The target is a 2'-5' RNA ligase family protein from Hyphomicrobiales: MYAITISASSRVQAFWEQVKRASAFERTSSIEALGYAPHLTLARFGEATPNSLLEAARSLQQTRAFSLTFDHIGYFDVNPIVLWLSPRPSQQLLDLHAELHEHVDPQLCDPHYLPSCWTPHLTTASSVDVAHRDKVMEFVSLPFEPLSLSFDAIDVVSWPPVRILSRMPLQQVET

The starting design is a minibinder of 74 residues: MSRRRRRARRLKRKGLLAVQEYRYYRRRRRSSPEARRKAEAARAEMKRLLKEMERVEGIDEQFLKNFKKALREQ

Backbone model:
């Protein structure tokens, strides 16, 4: 499988603390097991030509690094349940996502990642047993201290296992 | 890029932001009167933008179908 993501490399401790909290609903942390930085997936592919994805990622090379603030816990009510952190609406994130999707084949992309279908999310647990649903509902209603991450790279990855096929550092924010 | 293409692109990007604001504030509407008001405002903006999108050339039918589906979310 292939994905194009944005990832964060610095000041990520608060994210990993949230992954640890979410792992209470898993036998072992699914997100720690990835061995991969905190990331949002912009596009996801079952079948793809890696060179076409590398070309699509390069079209975003003028993107500046930016921050997102995550202030709520969300979940996908599927089997297994997925827990994630919800970002505040960001024009920068949505413009980046829309720009990427001008350069990828929509027929090859997972429909959940297409423009207007996409729920931006930072996954904290991907293998929560549905038996925990009532506990998850309580967990997502608890007070949540907002956290911010600076996203500083666009990655092209394959998995499993996670392999970074390309990492493109985003331009630093100046002024 | 033509004026039609730039117009359609701007309109789609405004629509995508309105969808995300709707989804974001809708999830919080029971715990915050402000979030309820913002969700309602975002949904109204989606309806306004849809009317405009249906009148301009360059917005594909799949985008409109997906946007209408997002508008029907509770």
């Amino acid at each position: 499988m292939y994905a194009i993501t944005i990832s964060a490399s610095s000041r990520v401790q608060a994210f990993w603390e949230q992954v640890k909290r979410a792992s209470a609903f898993e036998r072992t942390s699914s997100i720690e097991a990835l061995g991969y930085a905190p990331h949002l997936t912009l596009a996801r592919f079952g079948e793809a030509t890696p060179n076409s994805l590398l070309e699509a990622a390069r079209s975003l090379q003028q993107t500046r690094a930016f921050s997102l603030t995550f202030d709520h816990i969300g979940y996908f009510d599927v089997n297994p349940i997925v827990l994630w952190l919800s970002p505040r609406p960001s024009q920068q994130l949505l413009d980046l996502h829309a720009e990427l999707h001008e350069h990828v084949d929509p027929q090859l992309c997972d429909p959940h990642y297409l423009p207007s279908c996409w729920t931006p999310h930072l996954t904290t647990a991907s293998s929560v047993d549905v038996a925990h649903r009532d506990k998850v509902m309580e967990f997502v209603s608890l007070p949540f201290e907002p956290l911010s991450l600076s996203f500083d790279a666009i990655d092209v990855v394959s998995w499993p296992p996670v392999r970074i096929l390309s990492r493109m550092p985003l331009q630093q924010v100046e002024t | 890029m033509s004026r039609r293409r730039r117009r359609a692109r701007r309109l789609k990007r405004k629509g995508l932001l309105a969808v995300q604001e709707y989804r974001y504030y809708r999830r919080r509407r029971r715990s915050s009167p402000e979030a309820r008001r913002k969700a309602e405002a975002a949904r109204a903006e989606m309806k306004r933008l849809l009317k405009e999108m249906e009148r301009v050339e360059g917005i594909d039918e799949q985008f409109l179908k997906n946007f209408k589906k997002a508008l029907r979310e509770q």

The site spans a target helix carrying Gln91, Leu94, Ala98 and the acidic Asp95, Glu99 and Glu102, proline-rich loops around Pro89 and Pro115, and a strand carrying Asp71 and His72. The binder lays its first helix across these features, with arginines facing acidic residues at either end and leucines in between, while Asn66 of its third helix rests on target Cys117. Every structure and every effect on binding described here is a computed prediction, not a measurement.

Each design makes one replacement in the parent sequence, meaning the best sequence found up to that point.

With L16I, predicted affinity stays about the same. Binder Leu16, in the first helix, lies against target Pro115 and Ser116, whereas isoleucine meets Leu94 and Pro115. Elsewhere, binder Phe63 picks up target Ser116, and binder Arg28 loses its hydrogen bond to target His72. A hydrophobic side chain of equal size seems to serve equally well, and the parent sequence keeps leucine.

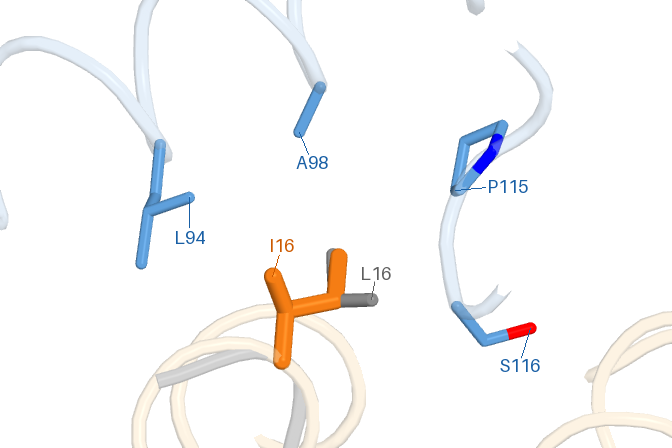
L16I beside target Leu94, Ala98, Pro115 and Ser116, with the old side chain in gray, the new one in orange and target residues in blue. In every panel, a dashed line is a polar contact in that particular model; only those that persist from model to model count as bonds in the text.

The F67Y design is expected to be a stronger binder. The replacement adds a hydroxyl to a ring in the binder's third helix. Both phenylalanine and tyrosine only graze target Ser116, so the contacts do not explain the gain. F67Y becomes part of the parent sequence.

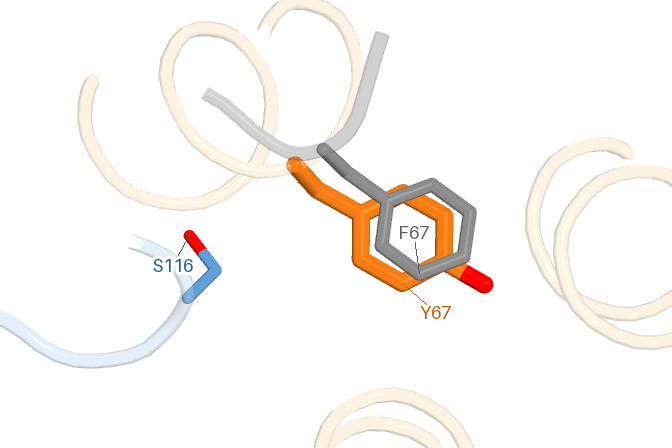
F67Y beside target Ser116.

R9K leaves predicted affinity essentially unchanged. Binder Arg9, early in the first helix, forms salt bridges with target Glu99 and Glu102, and lysine keeps only the one to Glu99. This suggests that a positive charge here is enough, even without arginine's broad guanidinium group. The replacement is not carried forward.

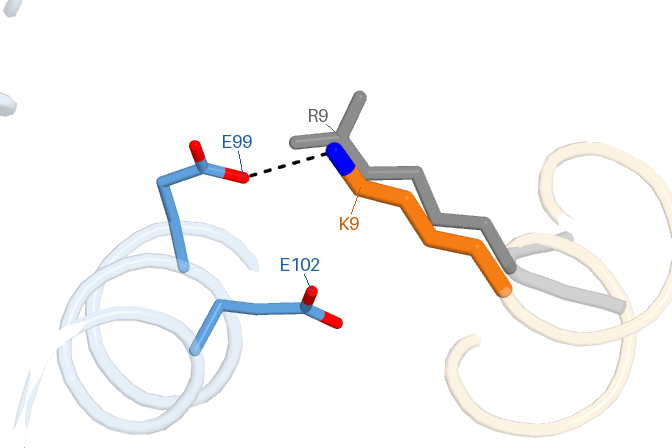
R9K with target Glu99 and Glu102.

The R13H design is predicted to bind more weakly. One helical turn further on, binder Arg13 also pairs with target Glu99 and Glu102. Histidine gives up both salt bridges, instead hydrogen bonding to Asp95 and resting against it and Ala98. Binder Lys12 takes over from Arg9 at target Glu102. A short, mostly neutral ring is probably a poorer match for this acidic patch, and Arg13 stays.

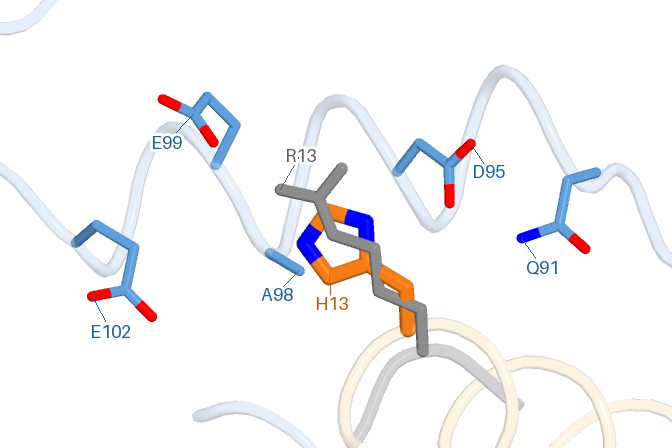
R13H with target Gln91, Asp95, Ala98, Glu99 and Glu102.

Predicted affinity falls sharply with L16K. Where leucine sits against target Pro115 and Ser116, lysine only skims Leu94, Ala98 and Pro115. The disturbance spreads: binder Arg13 leaves target Glu99 and Glu102 for Asp95 and Gln91, and binder Arg23 loses its hydrogen bond to the backbone of target Ser116. A charged group likely fits badly on this largely nonpolar surface, and the design is set aside.

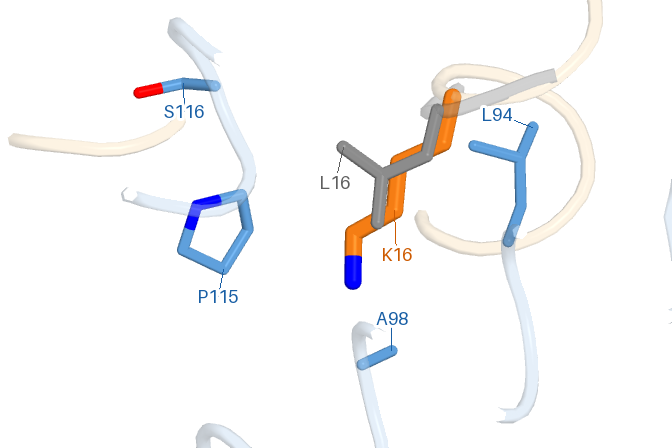
L16K among target Leu94, Ala98, Pro115 and Ser116.

The Q20H design is predicted to bind about as tightly as the parent sequence. In that parent, binder Gln20, midway along the first helix, touches target Pro89 and Leu94 and hydrogen bonds to the backbone of Ser90. Histidine lies against Leu94 and Pro120 without that bond, so either the bond matters little or the ring's packing makes up for it. Glutamine is retained.

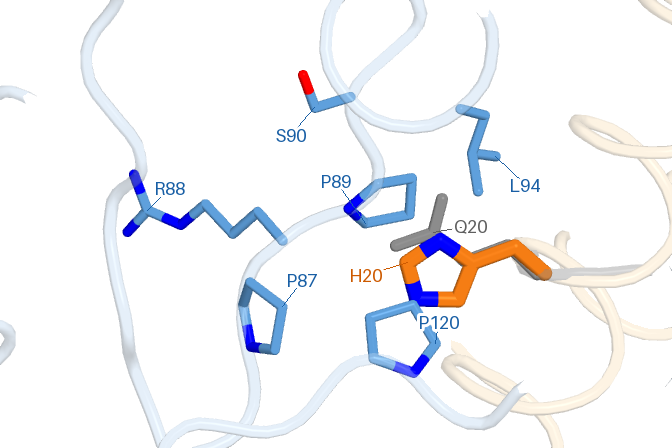
Q20H with target Pro89, Ser90, Leu94, Pro120 and neighbouring residues.

R23V is expected to give a much weaker binder. From the first helix, binder Arg23 reaches out to hydrogen bond with the backbone of target Ser116, while valine makes no lasting contact with the target. Valine is short, has no side-chain donor and, being branched at its beta carbon, is less suited to a helix. Any of these could contribute, and the parent sequence keeps arginine.

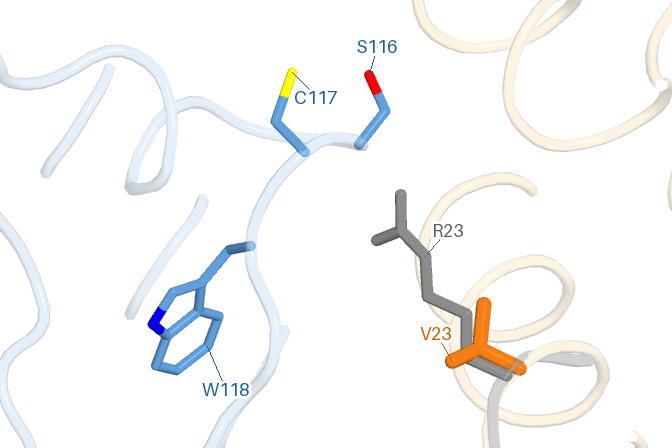
R23V facing target Ser116, Cys117 and Trp118.

With R23I, predicted affinity again falls steeply. Isoleucine likewise loses the bond to target Ser116 and finds no steady partner, although binder Tyr24 gains a contact with target His72. One more carbon apparently cannot stand in for arginine's reach and polar tip. This design is also dropped.

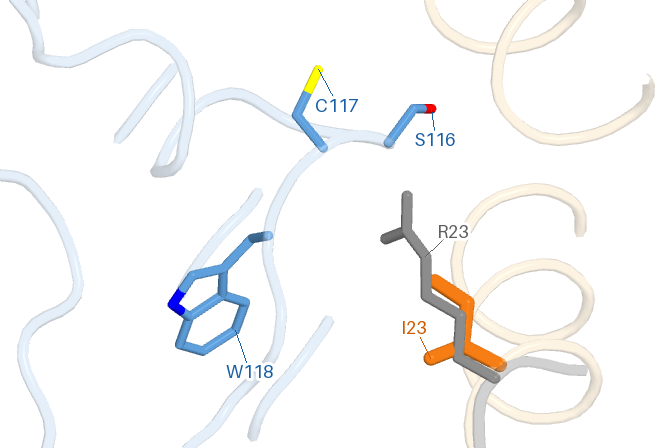
R23I facing target Ser116, Cys117 and Trp118.

The L16G design is predicted to bind far more weakly. Removing the side chain removes its packing against target Pro115 and Ser116, leaving only a glancing touch on Leu94. Binder Arg13 adds a contact with target Ala98. Glycine may also loosen the helix, but taken with isoleucine and lysine, it suggests that position 16 needs nonpolar bulk. Leu16 remains.

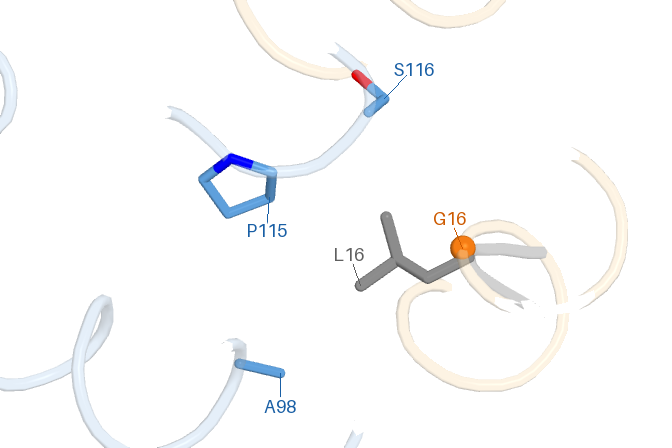
L16G near target Ala98, Pro115 and Ser116.

E21W makes no appreciable difference to predicted affinity. Binder Glu21, in the first helix, leans on target Pro89, and the much larger tryptophan does the same. Around it, binder Arg13 gains a contact with target Ala98, binder Tyr24 gains a hydrogen bond to target Arg88, and binder Arg23 loses its bond to the target Ser116 backbone. That last loss is tolerated here, so it may not be the whole reason for the valine and isoleucine results at position 23. The parent sequence is unchanged.

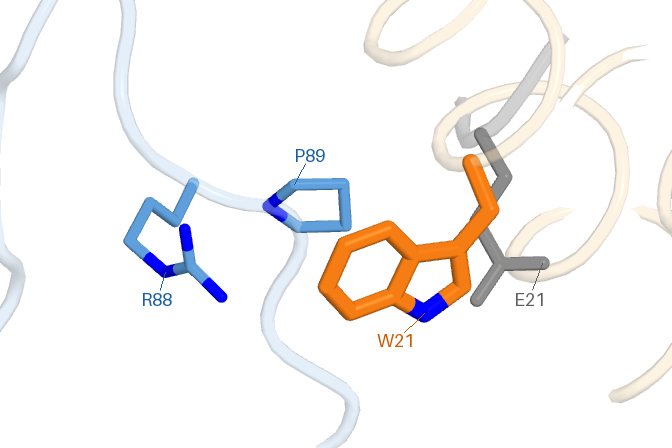
E21W beside target Arg88 and Pro89.

Y24R is expected to make a far weaker binder. Tyr24, in the binder's first helix, hydrogen bonds to target Asp71 and lies against Asp71, Arg88 and Pro89. The arginine design cannot be placed reliably on the target, so its contacts are unknown. Losing the flat ring and bringing a positive charge near target Arg88 are plausible causes, but both are conjecture. Tyrosine is kept.

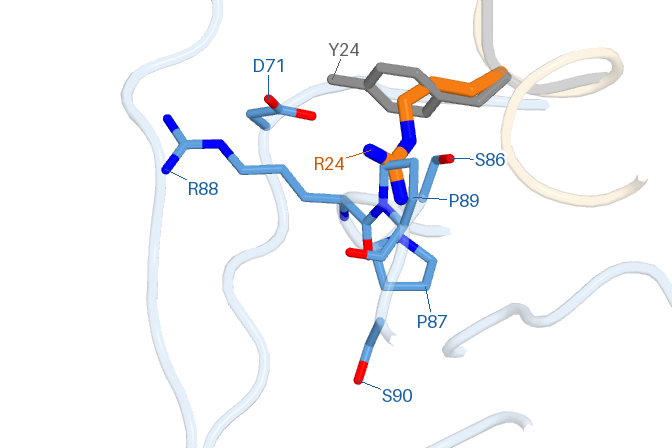
Y24R, laid onto the pose of the earlier design, with target Asp71 and Ser86 through Ser90.

Predicted affinity holds roughly steady with E21I. Isoleucine rests on target Pro89, just as glutamate and tryptophan do. Three very different side chains make the same contact and fare alike, which suggests that binder position 21 is permissive. Glu21 stays in the parent sequence.

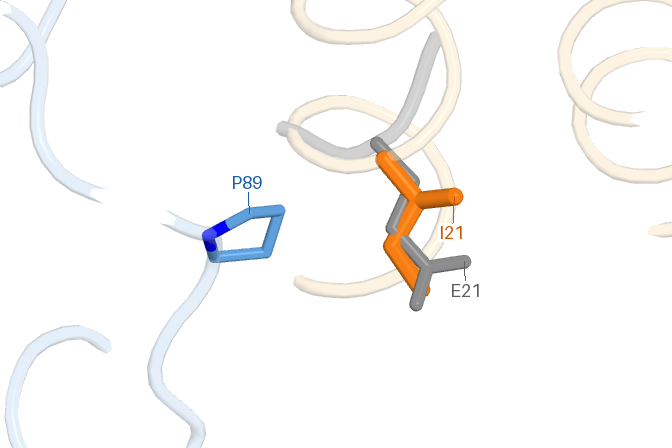
E21I beside target Pro89.

The F63Q design is expected to be neither a stronger nor a weaker binder. Phe63, in the binder's third helix, touches target Pro115 in the parent sequence, and glutamine has no persistent contact with the target. The ring's contact therefore appears dispensable, but the replacement offers no gain and is not adopted.

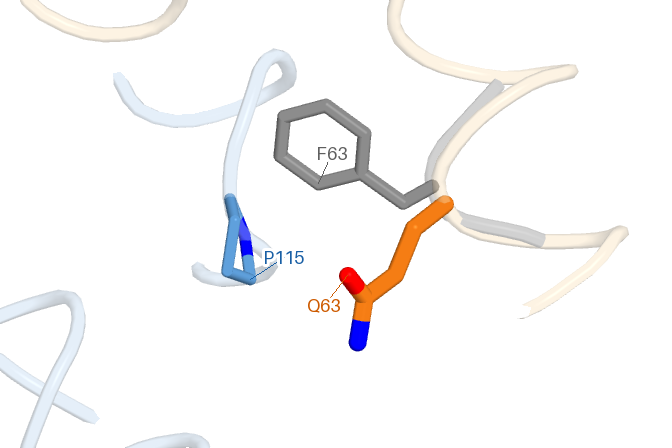
F63Q near target Pro115.

With R13K, predicted affinity falls. Lysine preserves the charge, yet it loses the salt bridges to target Glu99 and Glu102 and simply lies against Asp95. As in the histidine design, binder Lys12 replaces Arg9 as the partner of target Glu102. Position 13 seems to need arginine's length and forked tip, in contrast to position 9, where lysine suffices. The parent sequence keeps Arg13.

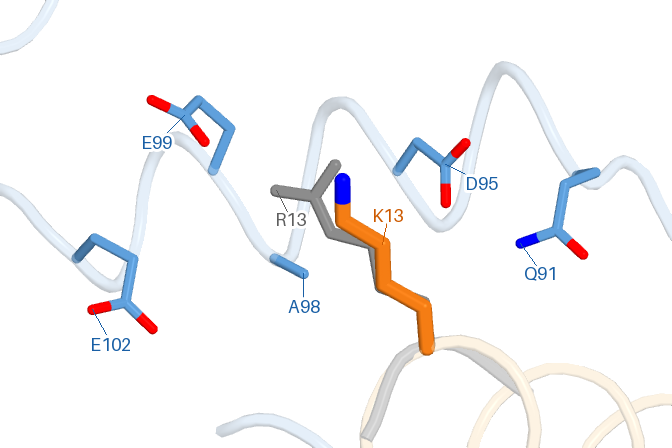
R13K with target Gln91, Asp95, Ala98, Glu99 and Glu102.

The Q62R design is predicted to bind more tightly. Binder Gln62, in the third helix, has no stable contact with the target, whereas arginine reaches target Pro106 in a loop at the edge of the site. The new contact is packing, with no salt bridge, so the benefit may come from the longer side chain widening the interface. Q62R joins F67Y in the parent sequence.

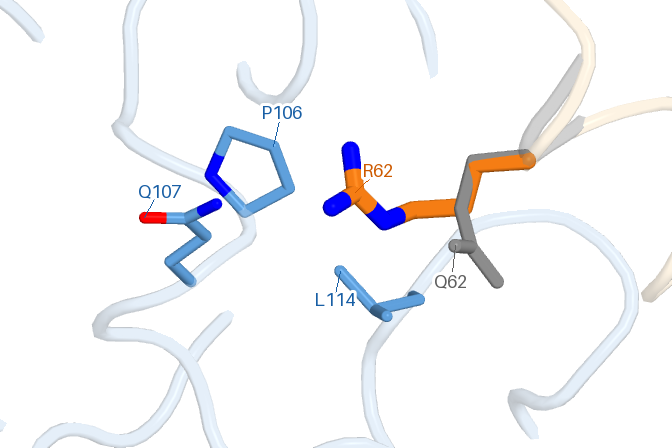
Q62R with target Pro106, Gln107 and Leu114.

When R13H is made in this new parent sequence, predicted affinity falls once more. Binder Arg13 here touches target Asp95 as well as pairing with Glu99 and Glu102. Histidine again trades the salt bridges for a hydrogen bond to Asp95 and contact with Asp95 and Ala98. Binder Lys12 gains target Glu102 and binder Leu16 gains target Ala98, while binder Arg23 loses a hydrogen bond that this parent makes to the backbone of target Trp118. The same result in two backgrounds strengthens the case for arginine, which stays.

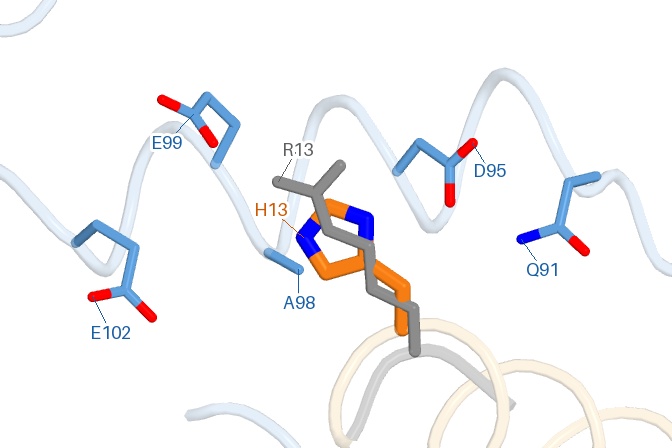
R13H among target Gln91, Asp95, Ala98, Glu99 and Glu102.

The F63Y design is predicted to bind much more weakly. Tyrosine loses phenylalanine's contact with target Pro115 and only brushes Ser116, and binder Arg23 loses its bond to the target Trp118 backbone. Since glutamine gives up Pro115 without penalty in the earlier parent sequence, that loss alone is an unlikely explanation. The added hydroxyl on a rigid ring may be hard to accommodate, though the contacts do not settle this. Phe63 is retained.

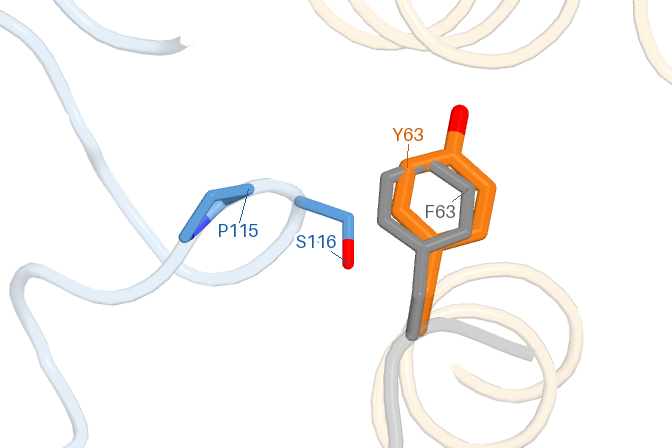
F63Y near target Pro115 and Ser116.

Predicted affinity rises with R28Q. Binder Arg28, late in the first helix, forms a salt bridge with target Asp71 and both hydrogen bonds to and rests on His72. Glutamine keeps only the packing against His72. Its neighbours gain, however: binder Tyr24 now meets target Pro87, and binder Arg27 meets target Trp84. The smaller, neutral side chain may let this arginine-rich stretch settle more closely, outweighing the lost salt bridge. R28Q is carried forward.

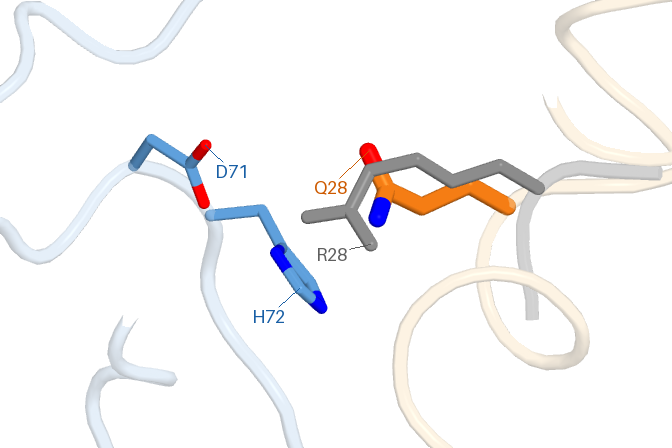
R28Q with target Asp71 and His72.

The best design overall combines R28Q+Q62R+F67Y. It is expected to be a far stronger binder than the starting design, and its interface is modelled with confidence.

Its sequence is: MSRRRRRARRLKRKGLLAVQEYRYYRRQRRSSPEARRKAEAARAEMKRLLKEMERVEGIDERFLKNYKKALREQ

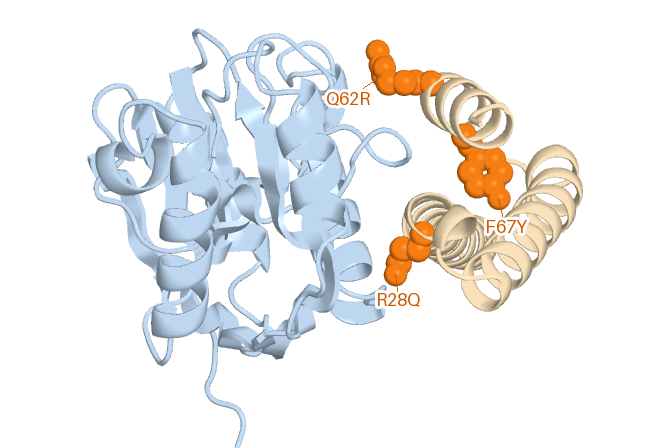
The whole final complex, with the target in pale blue, the binder in pale orange and the side chains from R28Q+Q62R+F67Y as orange spheres.

For this target, the predictions favor an interface carried by positions 13, 16, 23 and 24 of the binder's first helix. Position 13 does best with arginine facing the target's acidic helix, where in the final design it pairs with Glu102 and touches Asp95. Position 16 calls for a leucine-sized hydrophobic side chain against target Pro115. Position 23 favors arginine, which reaches the backbone of target Ser116 and Trp118, and position 24 favors tyrosine, bonded to target Asp71 and lying along the Pro87 to Pro89 loop. Around this core, the predictions prefer glutamine at binder position 28 against target His72, arginine at 62 against target Pro106 and, for unclear reasons, tyrosine at 67. Binder positions 9, 20 and 21 tolerate the replacements tried.

The choices the predictions disfavor in the binder are histidine or lysine at 13, lysine or glycine at 16, beta-branched hydrophobic residues at 23, arginine at 24 and tyrosine at 63. Some of these look conservative on paper, so chemical similarity is best judged against the particular target surface that a side chain faces.